# Design review: a minibinder for an Azospirillum YfiR family protein

Target sequence: MALGLALALAGVPGAGGGVGAASAEPLEAAVKATFLYKFIAFVSWPQTAFAAADSPFRLCVEGSDPFGELLDRAVAGQSAGGRPIELVRRPQFEKGAGCHVLYGTAPMDRLRGEPVLTVSDADAPGGSGAGAVITFMLREDRVRFVIDAAAAQDNRLAISSKLMSLAVRQ

Starting binder: MIEEAERLLERLERTRDPEERRRLIERLRRVFERFERSEEARDPENRREMRRLKYRLIMRFLEGGYQDDFELEQLFRMANAFL

The predicted pose of the binder on its target:
Amino acid sequence: MALGLALALAGVPGAGGGVGAASAEPLEAAVKATFLYKFIAFVSWPQTAFAAADSPFRLCVEGSDPFGELLDRAVAGQSAGGRPIELVRRPQFEKGAGCHVLYGTAPMDRLRGEPVLTVSDADAPGGSGAGAVITFMLREDRVRFVIDAAAAQDNRLAISSKLMSLAVRQ
Amino acid sequence: MIEEAERLLERLERTRDPEERRRLIERLRRVFERFERSEEARDPENRREMRRLKYRLIMRFLEGGYQDDFELEQLFRMANAFL
């Protein structure tokens, strides 16, 4: 019965489908990551927030991380007040963990009185952290933020009048 | 307005003059704000193109290191117009 034909192997290597050379990060996440990092320039921490003259500035993300690589890219090789910025991610941070900025959605009242810029997000899936100094919100497809001046004072943080003027009034 | 925003962003990416940077960032903010109220913004393709330019701009702030107070003020004002 009939003989089989030899199959000519004409592989076309490198027919790579559409190359997303870089996937675009969601615009919302990029805006919030940028804001979180840039807030640092508008806030002053007491010197007692730092163990030593060369202690790092610690930026903490608690729980679910909506930023991914965006924050790593923002802080790479950067300093705040002459201190290298250290990005730390944990499921939870306790009082005295040494955070200078803490982003999360758990209640922030537990950190009242600590020299920590607490930042939360009213639109995060888990809800927002009650008592945060700064809270992100979406309003009519815009990223906005509010500042709780009393919480900032309780945490001994000085927030510039310029940043205060850019926040949504409560 | 998309072509105007793209040209401004290209200039911003090349300039090293702080005064020109500040002027270009402010003009970009105003173009984005005008776009949101314009007939062009009703077209989904135009919205998509403008969002790409907005993302390109925000990533410059995110990765760009130092910015002065005026530039940061414009960034925060743009957030009120951005998504």

All structures and binding outcomes here come from computational prediction, not from measurement.

1. F61L/L83I. Binder F61 hydrogen-bonds through its backbone to target K38, while the terminal L83 touches target L27, E28, D141 and V143. The modelled interface after these mutations is less stable. The binder shifts, L61 loses the hydrogen bond, and I83 reaches only target D141 and R142. Either loss could explain the decline.

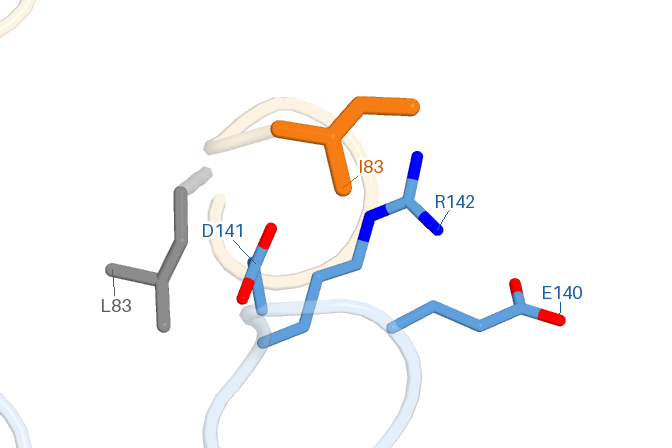
L83I near target E140, D141 and R142, with the old side chain gray, the new one orange and target residues blue. In every panel, a dashed line is a polar contact in that particular model; some don't hold up in repeat predictions, and the text doesn't count them.

2. R51L/K54R/E63S. Binder R51 and K54 lie against target L27, and E63 forms a salt bridge with target R73. The mutations leave a much weaker binder in prediction. L51 and R54 still meet target L27, but the pose moves and the short, neutral S63 cannot keep the salt bridge, a likely part of the cost.

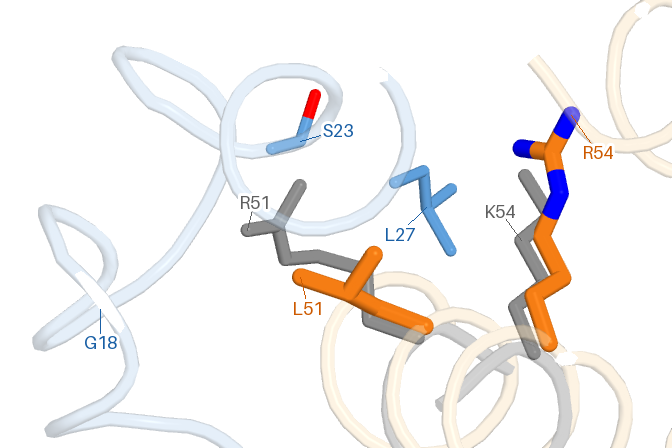
R51L/K54R beside target S23 and L27.

3. K54M/E63D. This variant alters the same contacts with target L27 and R73. The predicted verdict is strongly destabilizing. M54 keeps its contact and D63 keeps the salt bridge, although binder F61 loses its bond to target K38. The contacts do not readily explain so large a drop.

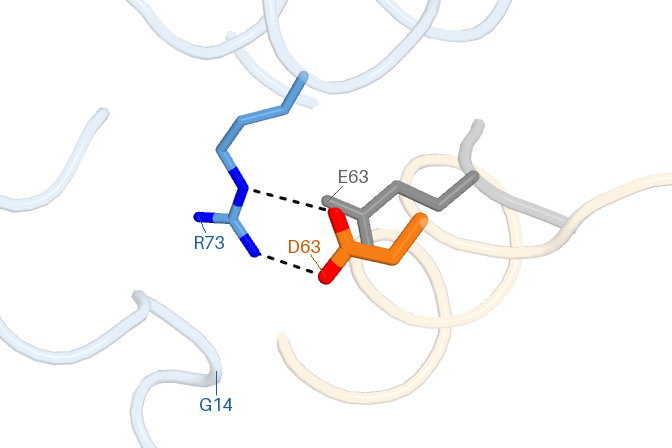
E63D with target R73.

4. E73L/N80Q. Binder E73 pairs with target K162 and touches L166, while N80 hydrogen-bonds to target R142 and R144. Introduce these mutations and predicted binding improves, making this the parent sequence. L73 gives up the salt bridge but nestles against target F42, K162 and L166. The longer Q80 reaches target F35 and bonds to the backbones of V143 and L166. Nonpolar packing and extra reach may both contribute.

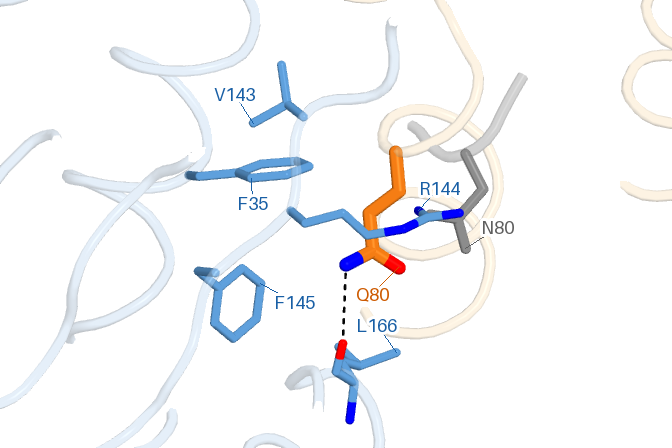
N80Q among target F35, V143, R144 and L166.

5. D69E/L72Y/A79G. Binder D69 pairs with target K162, L72 rests on target K38 and F42, and A79 touches target F35. The variant's predicted affinity falls behind the parent's. E69 adds target F42 and Y72 adds target A41, but both G79 and Q80 lose touch with target F35. Glycine removes a methyl group and tends to loosen helices, which may outweigh the gains.

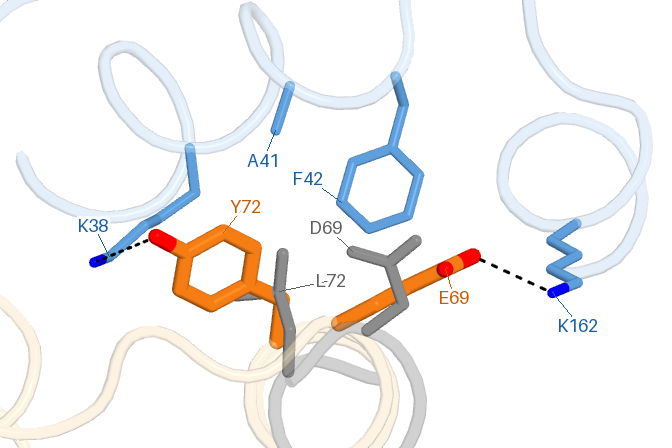
D69E/L72Y beside target K38, A41, F42 and K162.

6. I58V/L73E/Q80N. Binder I58 covers target A30, V31 and T34, and the other two mutations restore starting residues where L73 meets target F42 and Q80 meets target F35. The resulting interface is predicted to be less stable. V58 misses target T34, E73 regains its salt bridge but leaves target F42, and N80 only grazes target R142. Reduced packing at these sites is a plausible cause.

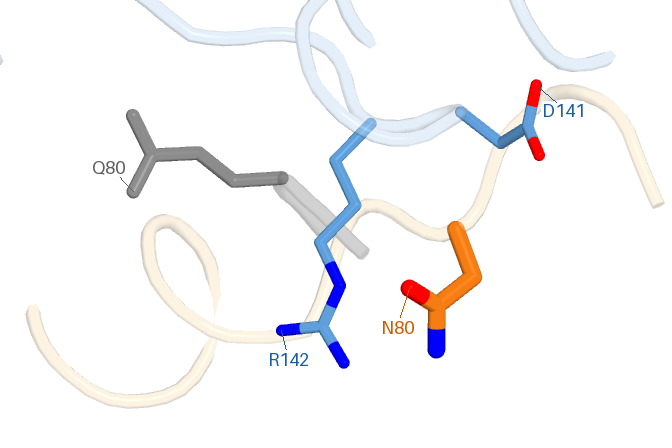
Q80N near target D141 and R142.

7. Y66L/D69E. Binder Y66, in the loop before the last helix, touches only target K38, and D69 pairs with target K162. The mutations give a stronger predicted binder and are carried forward. L66 spreads across target Y37, K38, I40 and A80, while E69 keeps the salt bridge and adds target F42. Wider nonpolar coverage probably helps, though neither mutation is tested alone.

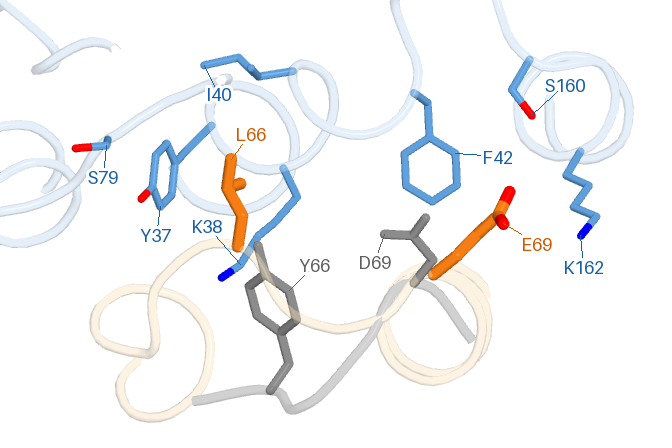
Y66L/D69E with target Y37, K38, I40, F42 and K162.

8. I58V/A81I. Binder I58 spans target A30, V31 and T34, whereas A81 only brushes target R142. The pair is computed to be destabilizing for binding. V58 again misses target T34, I81 finds little to grip, and binder Q80 loses target F35 and V143. The added bulk at 81 seems not to repay those losses.

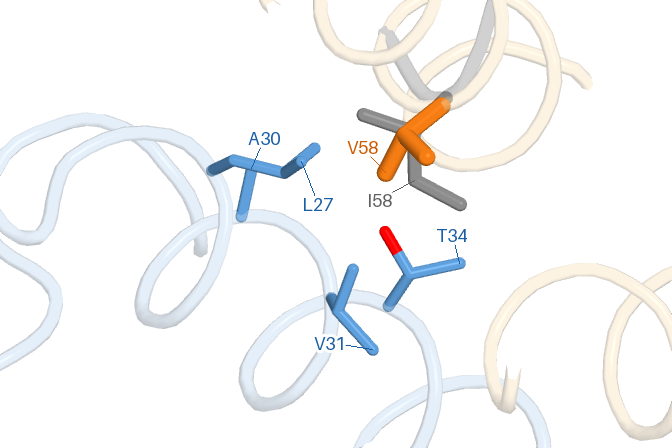
I58V facing target A30, V31 and T34.

9. R21Q/I58V/E63I. Binder R21 has no lasting target contact, I58 reaches target T34, and E63 pairs with target R73. With these mutations, predicted binding declines sharply. Q21 stays clear of the target, V58 loses target T34, and I63 scarcely meets target R73. The missing charge pair may compound the poorer packing.

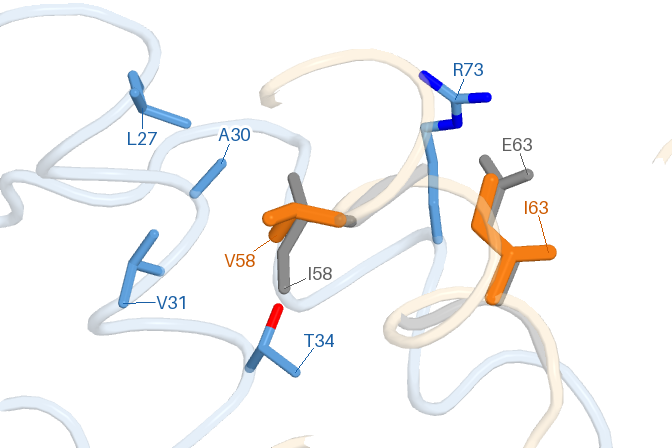
I58V/E63I with target A30, V31, T34 and R73.

10. I58V/Q67N. Binder I58 sits on target A30, V31 and T34, and Q67 lightly touches target K38. Predicted affinity comes out far behind the parent's. V58 loses target T34, N67 has no persistent contact, and binder Q80 leaves target F35 and V143. Both new side chains may be too short, although the size of the drop is not obvious from the contacts.

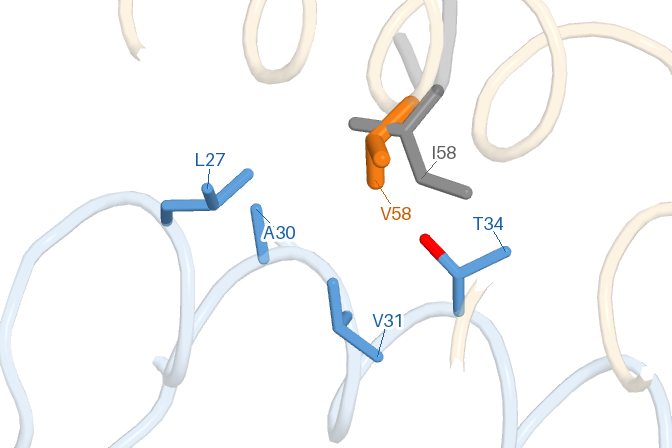
I58V beside target L27, A30, V31 and T34.

11. F61Y/L66F/E69I. Binder F61 bonds through its backbone to target K38, L66 covers target Y37, K38, I40 and A80, and E69 touches target F42 and pairs with K162. The modelled interface is more stable, and this variant becomes the parent sequence. Y61 keeps the backbone bond, F66 trades target A80 for A41, and I69 lies against target A41, F42 and K162. Binder Q67 also bonds to target K38. Covering this largely nonpolar patch may be worth more than the lost salt bridge.

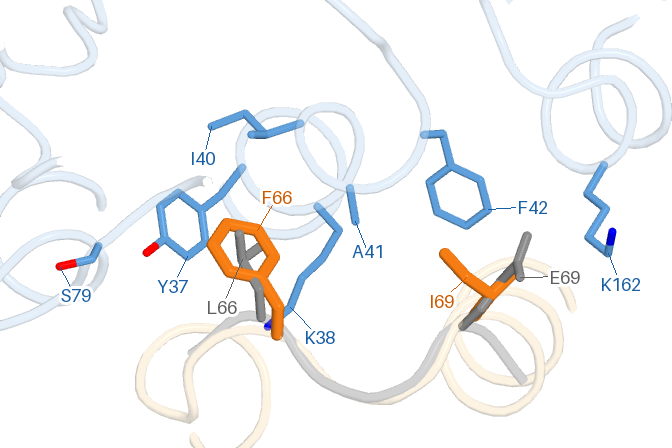
L66F/E69I against target Y37, K38, I40, A41, F42 and K162.

12. L75P/Q80L. Binder L75 leans on target K38, while Q80 touches target F35 and hydrogen-bonds to V143 and R144. The mutations leave a far weaker predicted binder. No reliable binding arrangement emerges, so new contacts cannot be assigned. Proline may disrupt the last helix, and leucine cannot form glutamine's side-chain hydrogen bonds.

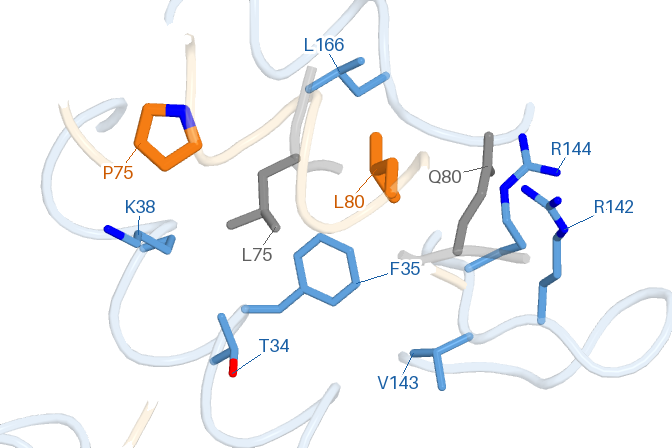
L75P/Q80L with target F35, K38, V143 and R144.

13. F66L/L75A. Binder F66 covers target Y37, K38, I40 and A41, and L75 rests against target K38. In prediction, the change is strongly destabilizing. L66 keeps all of those partners, but A75 hardly reaches target K38 and binder Q67 loses its bond to that lysine. This suggests, without isolating it, that leucine at 75 helps support the contacts around target K38.

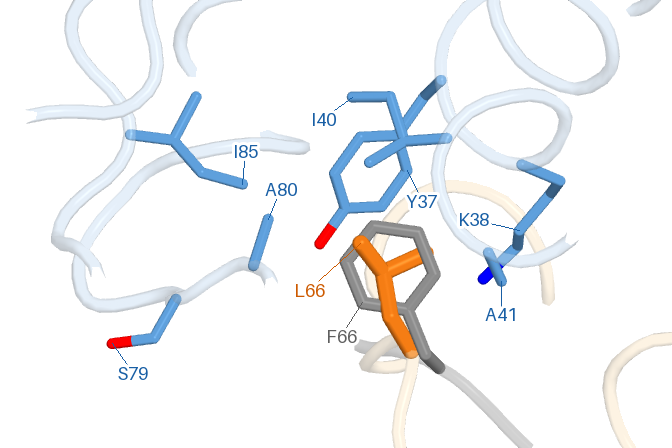
F66L beside target Y37, K38, I40 and A41.

14. I69F/L75W/A79G. Binder I69 meets target A41, F42 and K162, L75 meets target K38, and A79 meets target F35. Introducing these mutations brings a steep decline in predicted binding. F69 keeps target F42 but swaps its other partners for F35 and K38, W75 makes no sustained contact, and G79 leaves target F35 for a backbone bond to R142. The larger rings may fit poorly, with glycine adding unwanted flexibility.

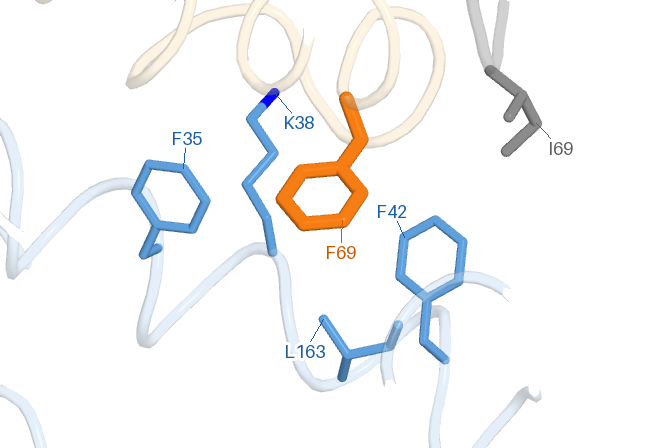
I69F near target F35, K38 and F42.

15. M59E/A79V. Binder M59 lies on target L70, and A79 on target F35. Computed affinity falls far behind the parent's, and the model cannot place the binder with confidence. A charge facing leucine is probably unfavorable, and the branched valine may crowd target F35 or strain the helix.

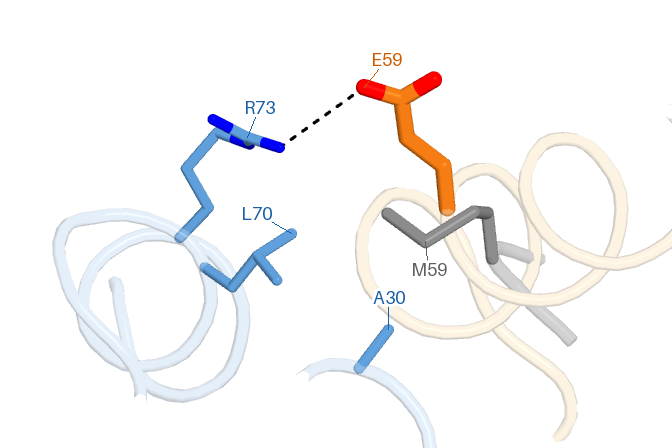
M59E with target A30, L70 and R73.

The best design is variant 11, which differs from the start by F61Y/Y66F/D69I/E73L/N80Q. Its interface is confidently modelled, and its predicted binding is far better than the starting binder's.

Final sequence: MIEEAERLLERLERTRDPEERRRLIERLRRVFERFERSEEARDPENRREMRRLKYRLIMRYLEGGFQDIFELLQLFRMAQAFL

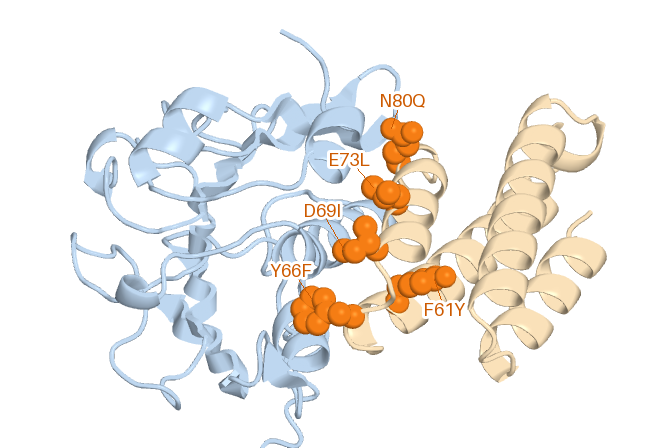
The final complex, with the target pale blue, the binder pale orange and side chains that differ from the start as orange spheres.

The predictions favor broad nonpolar coverage of the target helix running from P26 to F42. The binder's third helix supplies Y55, I58 and L62 along target L27 to T34, with M59 against target L70. In its last helix, F76 sits among target F35, F39, F42, F145, L163 and L166, although this residue is never varied. The improved variants place leucine or phenylalanine at binder 66, over target Y37 and I40, and eventually aliphatic residues at 69 and 73, beside target F42, even at the cost of salt bridges to target K162.

The favored polar contacts are binder E63 with target R73, the backbones of binder 61 and 65 and residue Q67 with target K38, and binder Q80 with the target strand at V143 and R144. Every variant that shortens binder I58 or replaces E63, L75 or A79 fares worse in prediction, so those changes are best avoided, as are proline in the last helix and a charge at 59. Because every variant combines mutations, these preferences remain inferences rather than isolated effects.